An arginine projecting from a loop was the most distinctive residue of the site, a long, positively charged side chain bordering a mostly apolar patch of helix and strand. The target was a stabilization protein from Hyphomicrobiales, or possibly one domain of it, and the binder was a nanobody (VHH). All structures were modelled, and each outcome was deduced from a computed assessment of the interface, not from measurement.

Target sequence: MRLRYQKRALKPIETALTFVAHRSPQGAAHIEASLSAAIGLISRHPHCGRKTPIPGVRRFYLTPYPYFFNYFAGEEEIVVQRFRHAARKPLSFEAR

Starting nanobody: EVQLVESGGGLVQAGGSLRLSCVASGIIVEYHSIAWYRQPPGNERDWVATILVGVTNYADSVKGRFTVSRDNAKNTLYLQMNSLEPEDTATYYCWDQANDIWGQGTLVTVSS

Folding the sequences together gives this model.
């Protein structure tokens, strides 16, 4: 499965990792490891993220870190679309 | 239908150990991000640990005492809890992110 990032996804990832690295290099490393693991998983298993109302678009939370990304799971490629700061708790508790 | 069933809870003295199980059906646990949470009496659910492929993460309060693992052949996640403290008393749940599904929970009571 081919993976690419929309331009608007890249800067928020860079900004978030840079922000965390200034405060906690270990925290930044853990977030990066979690993101890498998530990308590896969705590349092999595109449906492992949570469904969204938009067809084909899924959301992956980097629990426990307060970040998520949306991605489109196409037939031949995965497109990372957005990366955003999330609520401090998992969405199942925060979305109530 | 996706289901998660926790087991292995019980009463244990401080300093003791328990191993919790989360048996899944309707999903393949290897292909999912699944987490352990706990809900202390009268409190909200708190994150405990996550396993994502081979990457594990733990809450600071349990780091070094708890270990999450996965048995793909049994489609089961485990939470090995060592050096238990009264503050670990809670109902423990597993959660599958993809389907937003919780198990029914298993009660762990740690007496002093």
């Amino acid at each position: 499965m081919r993976l690419r990032y929309q331009k608007r996804a890249l800067k928020p990832i860079e900004t978030a990792l840079t922000f965390v690295a200034h405060r906690s290099p270990q925290g930044a490393a853990h977030i990066e490891a979690s993101l890498s693991a998530a990308i590896g998983l969705i590349s092999r298993h595109p449906h492992c993220g949570r469904k969204t109302p938009i067809p084909g678009v899924r959301r992956f939370y980097l629990t426990p870190y307060p970040y998520f990304f949306n991605y489109f799971a196409g037939e031949e490629e995965i497109v990372v679309q957005r990366f955003r700061h999330a609520a401090r708790k998992p969405l199942s508790f925060e979305a109530r | 239908e996706v289901q998660l069933v926790e087991s292995g809870g019980g009463l244990v003295q401080a300093g003791g150990s328990l191993r919790l199980s989360c048996v899944a059906s309707g999903i393949i646990v290897e292909y999912h991000s699944i987490a352990w949470y706990r809900q202390p009496p009268g409190n909200e659910r708190d994150w405990v640990a996550t396993i994502l492929v081979g990457v594990t993460n733990y809450a600071d309060s349990v780091k070094g005492r708890f270990t999450v693992s996965r048995d793909n052949a049994k489609n089961t996640l485990y939470l090995q809890m060592n050096s238990l403290e009264p503050e670990d008393t809670a109902t423990y749940y597993c959660w599958d992110q993809a389907n937003d599904i919780w198990g029914q929970g298993t009660l762990v009571t740690v007496s002093s």

Residues were numbered sequentially along each chain, not by an antibody scheme. The nanobody's three binding loops, CDR1 to CDR3, initially met the target at His45, along the helix bearing Ala37 and Leu41, at the strand residues Phe60 and Tyr61, and around the loop arginine, Arg50. Every substitution was made in the nanobody, and each mutant was compared with the template, the best design up to that point.

## Mutant 1: Tyr31Ser and Trp95Ile

Together, Tyr31Ser and Trp95Ile were predicted to weaken binding. In the template, Tyr31 of CDR1 rested against target His45, while Trp95 of CDR3 grazed target Arg50 and Thr63. The mutant could not be placed reliably on the target. Removing both rings plausibly cost packing surface, though their effects could not be separated.

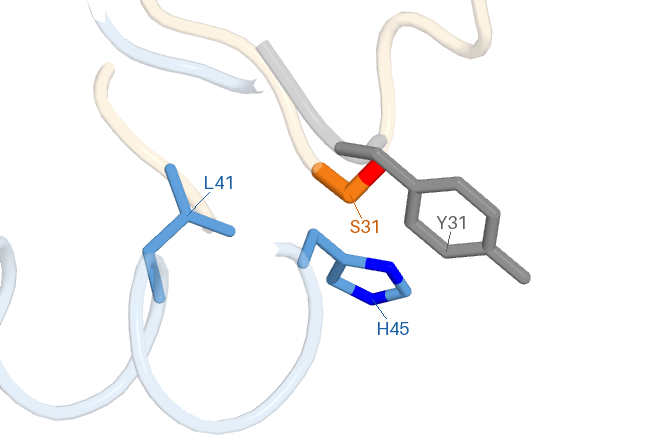
Tyr31Ser laid onto the template's pose near Leu41 and His45, with the old side chain gray, the new one orange and target residues blue. In every panel, a dashed line is a polar contact in that particular model; the text follows the consensus of the predictions, so the two can differ.

## Mutant 2: Asn57Thr and Ala98Ile

The pairing of Asn57Thr with Ala98Ile was also predicted to weaken binding, and its orientation was uncertain. Asn57 in CDR2 had hydrogen-bonded to target Ser34 and Tyr65, and Ala98 in CDR3 had sat against target Cys48. The shorter threonine may have missed those partners, or isoleucine may have crowded the cysteine's loop.

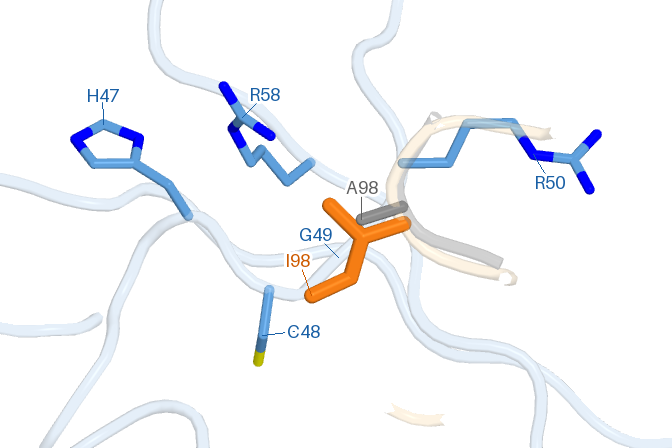
Ala98Ile overlaid on the template's pose beside target Cys48, Gly49 and Arg50.

## Mutant 3: Asn57Lys

Asn57Lys alone was predicted to weaken binding. The hydrogen bonds to target Ser34 and Tyr65 gave way to an ill-defined complex. Lysine is longer than asparagine, positively charged and unable to accept a hydrogen bond with its side chain, any of which might suit these hydroxyl groups poorly.

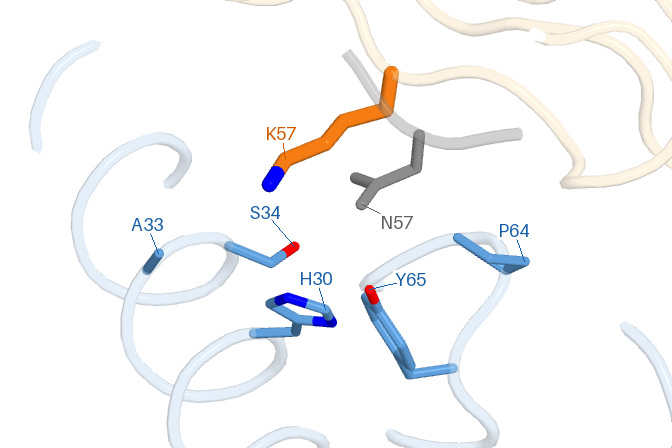
Asn57Lys with target Ser34, Pro64 and Tyr65.

## Mutant 4: Ala98Val and Asp100Thr

Ala98Val and Asp100Thr, both in CDR3, were predicted to weaken binding. No dependable arrangement emerged. Asp100 had lain against target Arg50 in a salt bridge, which neutral threonine cannot form, and valine added branched bulk where alanine had met target Cys48. Either could have been responsible.

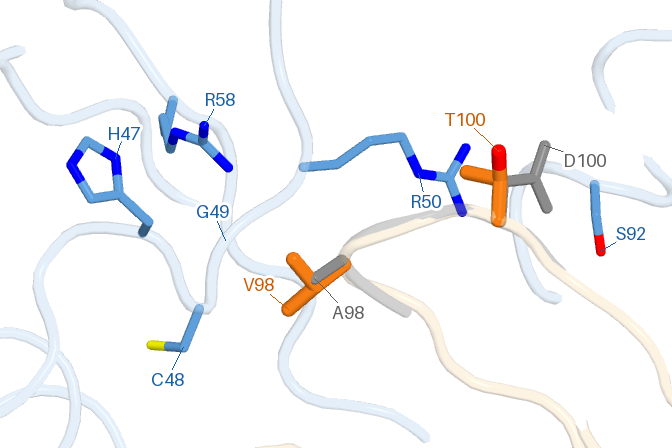
Ala98Val and Asp100Thr superimposed on the template's pose near target Cys48 and Arg50.

## Mutant 5: Tyr31Ile and Leu52Arg

With Tyr31Ile and Leu52Arg, binding was predicted to weaken, and the nanobody's position was unresolved. Leu52 of CDR2 had occupied a hydrophobic patch formed by target Ala37, Ala38 and Phe60, where burying a charge would probably be costly. However, the ring against target His45 was removed at the same time.

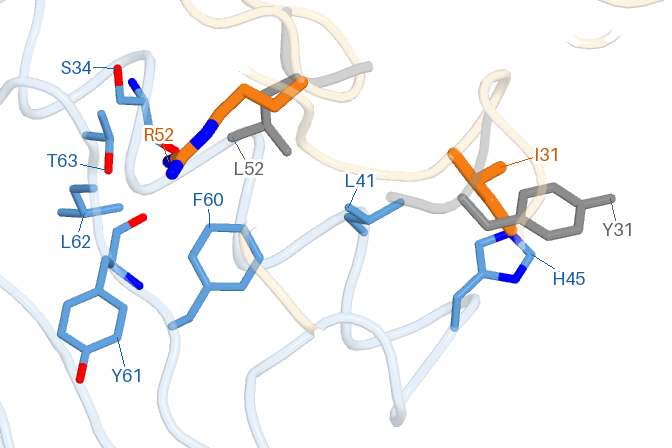
Leu52Arg and Tyr31Ile laid onto the template's pose near target Leu41, His45 and Phe60.

## Mutant 6: Tyr31Phe

Tyr31Phe was predicted to leave binding essentially unchanged. Phenylalanine lay against target His45 just as tyrosine had, suggesting that the hydroxyl contributed little. With no gain, the template kept its tyrosine.

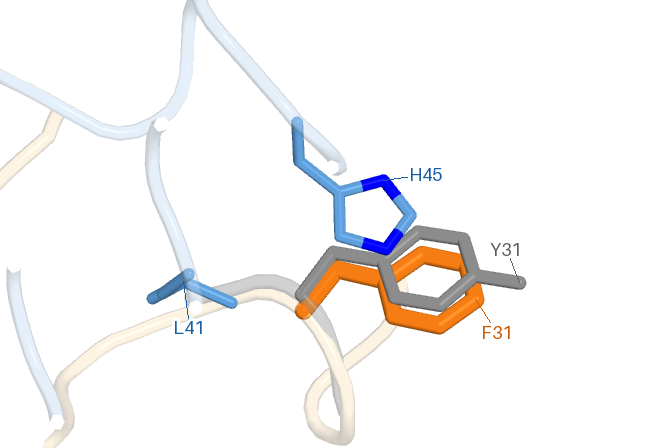
Tyr31Phe beside target Leu41 and His45.

## Mutant 7: His32Phe and Trp95Leu

Combining His32Phe with Trp95Leu was predicted to weaken binding. His32 in CDR1 had only brushed target Leu41, and Trp95 was similarly marginal at target Arg50 and Thr63. These faint contacts did not explain the result, and the mutant offered no trustworthy structure to inspect.

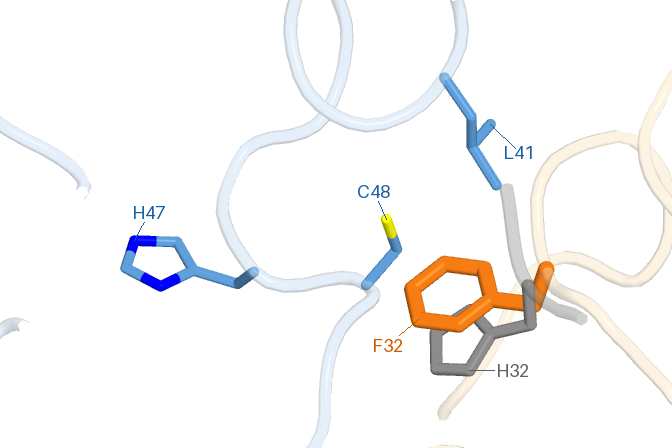
His32Phe overlaid on the template's pose near target Leu41, His47 and Cys48.

## Mutant 8: Tyr31Leu and Thr50Val

Tyr31Leu together with Thr50Val was predicted to weaken binding, leaving the placement in doubt. The first exchanged the ring at target His45 for a branched aliphatic group. The second replaced a hydroxyl with a methyl at a CDR2 position that had scarcely reached target Thr63.

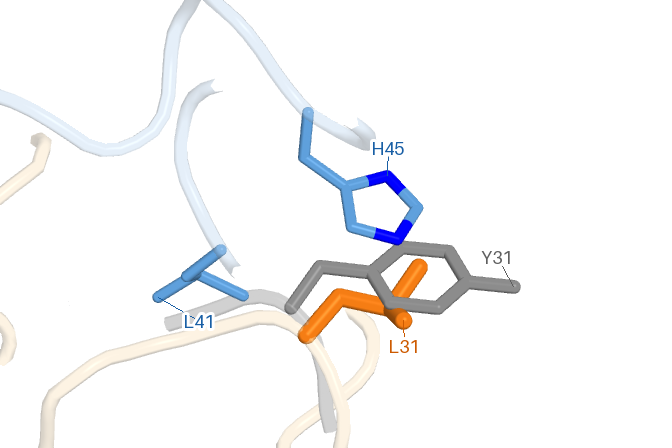
Tyr31Leu near target Leu41 and His45.

## Mutant 9: Tyr31Leu

On its own, Tyr31Leu was predicted to weaken binding, although this outcome was only probable. Again the complex was poorly defined. Since phenylalanine had been tolerated, the result hinted that target His45 favored a flat ring over hydrophobicity alone.

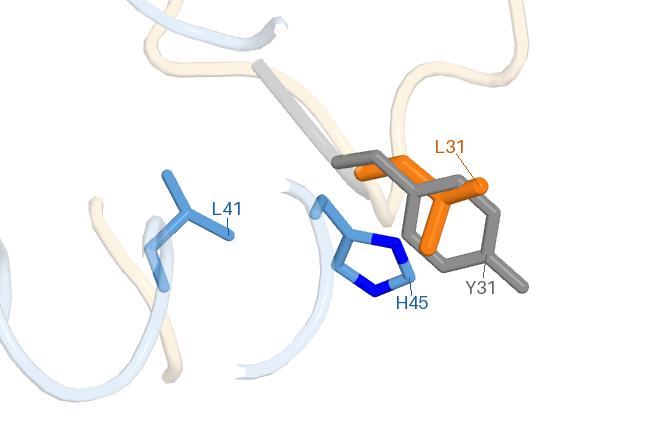
The single substitution Tyr31Leu with target Leu41 and His45.

## Mutant 10: Tyr31Arg

Tyr31Arg was predicted to weaken binding, and no convincing contact replaced that with target His45. Arginine can stack on rings, but it is flexible and would bring a positive charge close to target Arg44. An aromatic preference remained the simplest reading of this position.

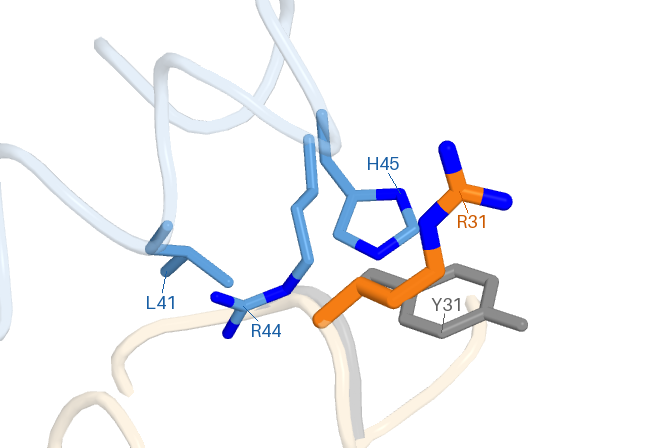
Tyr31Arg superimposed on the template's pose near target Leu41, Arg44 and His45.

## Mutant 11: Val55Phe and Gln97Trp

Val55Phe and Gln97Trp were jointly predicted to weaken binding. Val55 in CDR2 had touched target Ala37. Gln97 in CDR3 had lain against target Tyr61 and hydrogen-bonded to its backbone, while its own backbone bonded to target Arg50. The mutant found no settled position, perhaps because tryptophan disrupted this network, although phenylalanine might also have crowded the helix.

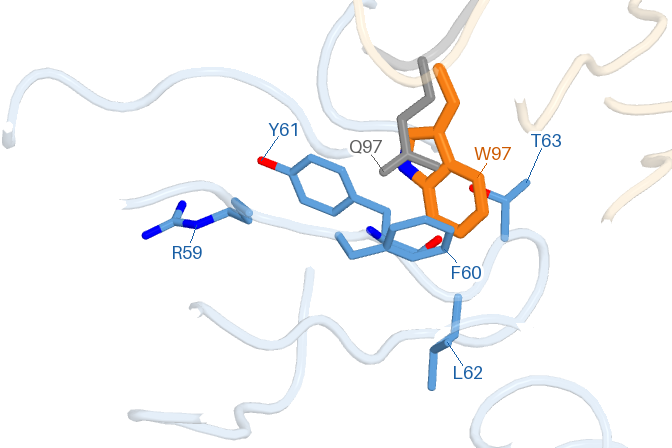
Gln97Trp laid onto the template's pose beside target Phe60, Tyr61 and Thr63.

## Mutant 12: Val55Leu

Val55Leu was predicted to strengthen binding. Whereas valine had packed only against target Ala37, leucine extended to Ala33 and Ser34 as well. These small residues leave a shallow helical surface, which the longer apolar side chain apparently covered better. Nanobody Asp100 also gained contact with target Arg96. This mutant became the template.

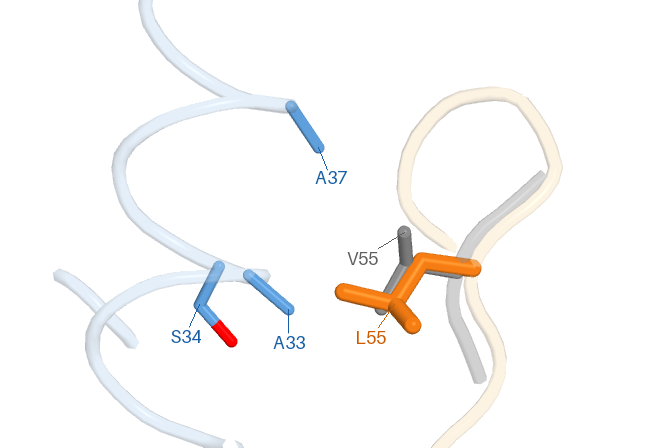
Val55Leu with target Ala33, Ser34 and Ala37.

## Mutant 13: Tyr31Phe and Asn99Asp

On the new template, Tyr31Phe with Asn99Asp was predicted to weaken binding, and the orientation became unreliable. Tyr31 had still rested on target His45, whereas Asn99 in CDR3 had no consistent partner. The earlier tolerance of phenylalanine cast suspicion on the aspartate, but it was not tested alone and the contacts supplied no explanation.

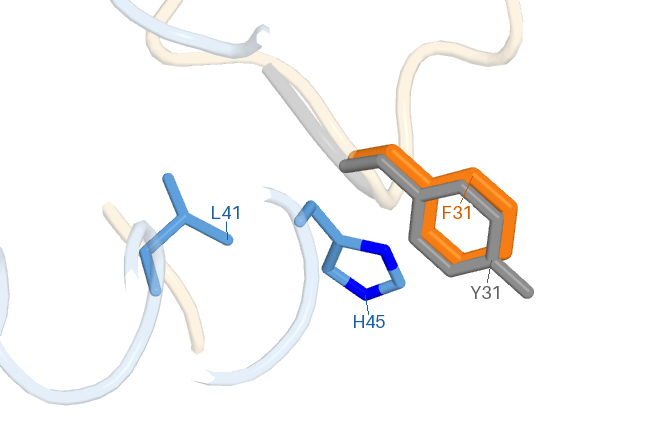
Tyr31Phe near target Leu41 and His45.

## Mutant 14: Glu30His and Tyr31Ser

The adjacent CDR1 substitutions Glu30His and Tyr31Ser were predicted to weaken binding greatly. Glu30 had only skimmed target Leu41, while serine removed the ring from target His45. No credible complex was obtained. This agreed with an aromatic preference at position 31, though the loss of glutamate's charge could also have mattered.

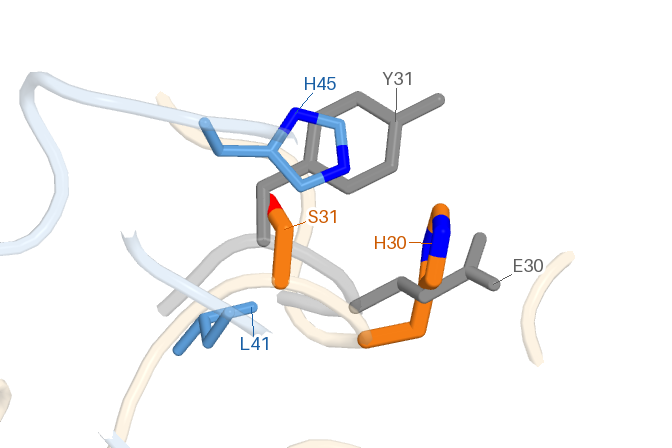
Tyr31Ser and Glu30His overlaid on the template's pose near target Leu41 and His45.

## Mutant 15: Asn57Asp and Ala98Gly

Asn57Asp with Ala98Gly was predicted to strengthen binding greatly. In the Leu55 template, Asn57 had merely grazed target Ser34, Pro64 and Tyr65, whereas aspartate formed a hydrogen bond to Tyr65. A carboxylate is a good acceptor for a tyrosine hydroxyl. Glycine traded alanine's packing on target Cys48 for light contact along Cys48 to Lys51, possibly letting CDR3 settle more comfortably.

Elsewhere, nanobody Leu52 lost its packing on target Ala38 and Phe60, and Val53 its packing on Leu41, suggesting that the fit had shifted. Neither substitution could be credited separately, and both were carried into the template.

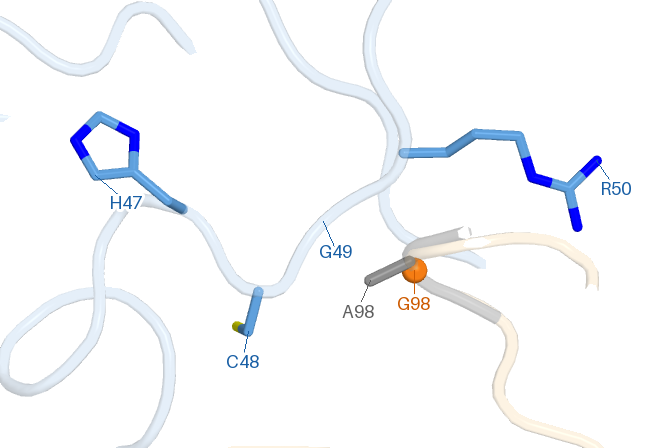
Ala98Gly beside target His47, Cys48, Gly49 and Arg50.

## Mutant 16: Leu55Arg

Leu55Arg was predicted to weaken binding severely. Leucine had covered target Ser34 and Ala37, while arginine lay on Ala33 and Ala37. The bond from nanobody Asp57 to target Tyr65 disappeared, as did the packing of Leu52 on target Leu41. New framework contacts, including a salt bridge from Glu44 to target Lys89, did not compensate. A long, charged side chain on this largely apolar surface seemingly unsettled the neighboring CDR2 contacts.

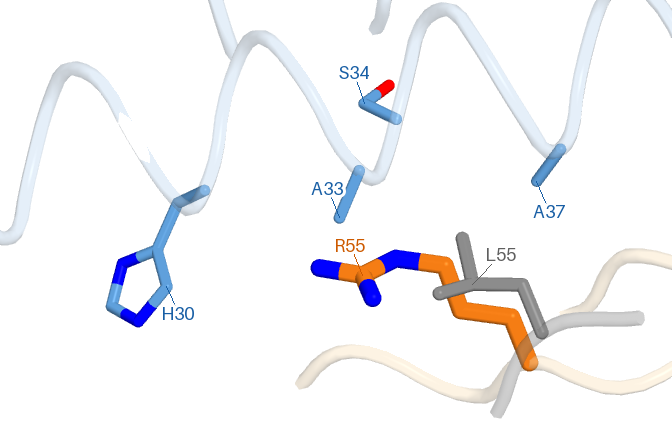
Leu55Arg with target His30, Ala33, Ser34 and Ala37.

## Mutant 17: Tyr31Phe and Ser33Gln

Tyr31Phe with Ser33Gln was predicted to weaken binding sharply. Phenylalanine retained the contact with target His45. In CDR1, glutamine packed against target Phe60, as serine had, and added a hydrogen bond to the backbone of Tyr61. Nanobody Leu52 and Val53 regained the contacts lost in mutant 15, but Gln97 lost its packing on target Phe60. Glutamine may therefore have pushed the interface toward its earlier fit, though its effect was not isolated. Added contacts did not guarantee a better prediction.

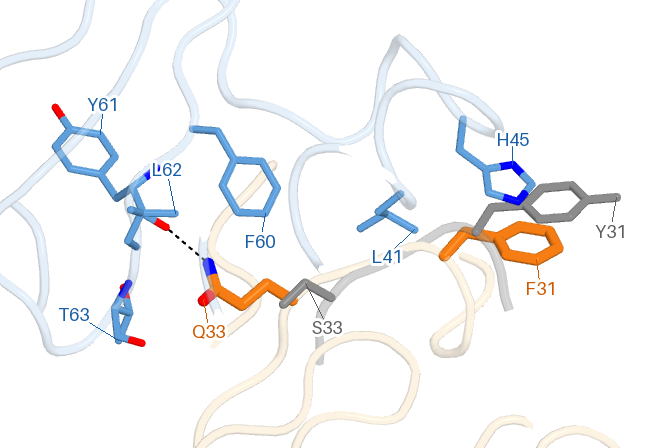
Ser33Gln and Tyr31Phe with target His45, Phe60 and Tyr61.

## Mutant 18: Ser33Ile

By itself, Ser33Ile was predicted to weaken binding greatly, and the complex could not be modelled with confidence. Isoleucine might seem a natural partner for target Phe60, but serine already reached that ring. There was probably too little room for a larger side chain, which would also account for the glutamine result.

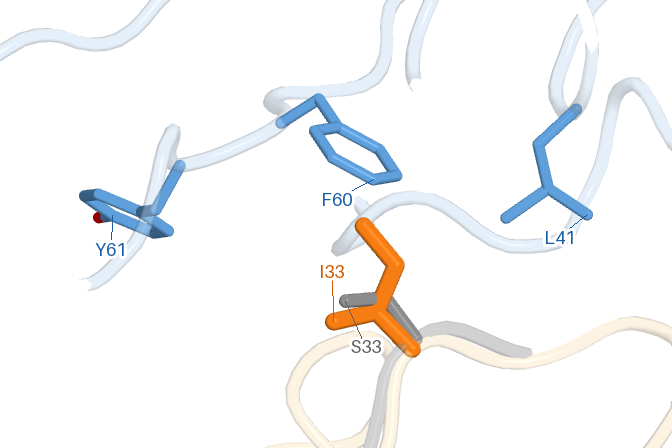
Ser33Ile superimposed on the template's pose near target Leu41, Phe60 and Tyr61.

## Mutant 19: His32Tyr and Ser33Gln

With His32Tyr and Ser33Gln, binding was predicted to weaken drastically, and no clear binding mode remained. His32 had lightly touched target Leu41 and Cys48, and Ser33 had sat against Phe60. Enlarging both plausibly crowded CDR1, though their shares could not be distinguished.

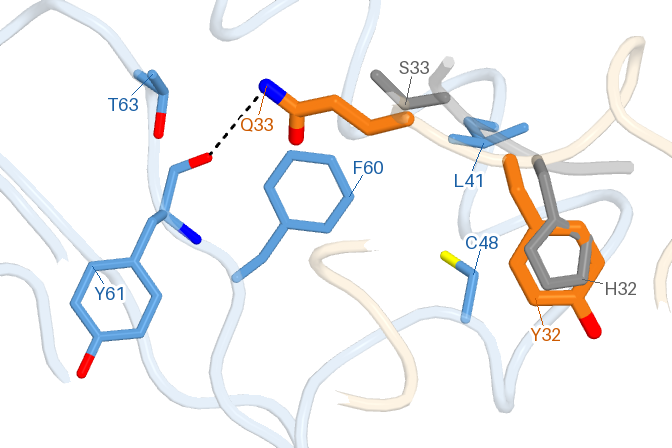
Ser33Gln and His32Tyr with target Leu41, Cys48, Phe60 and Tyr61.

## The resulting design

The best design overall was mutant 15, carrying Val55Leu, Asn57Asp and Ala98Gly. It was predicted to bind far more strongly than the starting nanobody, with a confidently modelled interface.

Final sequence: EVQLVESGGGLVQAGGSLRLSCVASGIIVEYHSIAWYRQPPGNERDWVATILVGLTDYADSVKGRFTVSRDNAKNTLYLQMNSLEPEDTATYYCWDQGNDIWGQGTLVTVSS

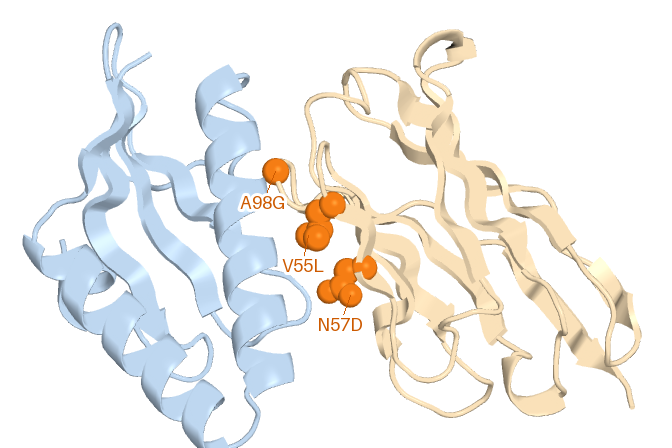
The whole final complex, with the target pale blue, the nanobody pale orange and side chains that differ from the start as orange spheres.

The predictions favored medium-sized aliphatic side chains along the target's helix, with nanobody Leu52 on Ala37 and Leu41, and Leu55 on Ser34 and Ala37. They favored an aromatic ring at position 31 against target His45 and a small residue at 33 against Phe60. A short acceptor at 57 for target Tyr65 and a minimal residue at 98 beside Cys48 were favored as a pair.

The remaining anchors were retained but never varied individually. Nanobody Gln97 packed on target Phe60 and Tyr61 and hydrogen-bonded to Tyr61 and Arg50, Asp100 supplied a negative charge for Arg50, and Trp47 and Trp95 covered target Pro64 and Thr63, respectively.

The predictions argued against positive charge at nanobody positions 31, 55 and 57, loss of the ring at 31, and added bulk at 33. Paired substitutions suggested similar caution over arginine at 52, larger residues at 32, 97 and 98, and removal of the charge at 100.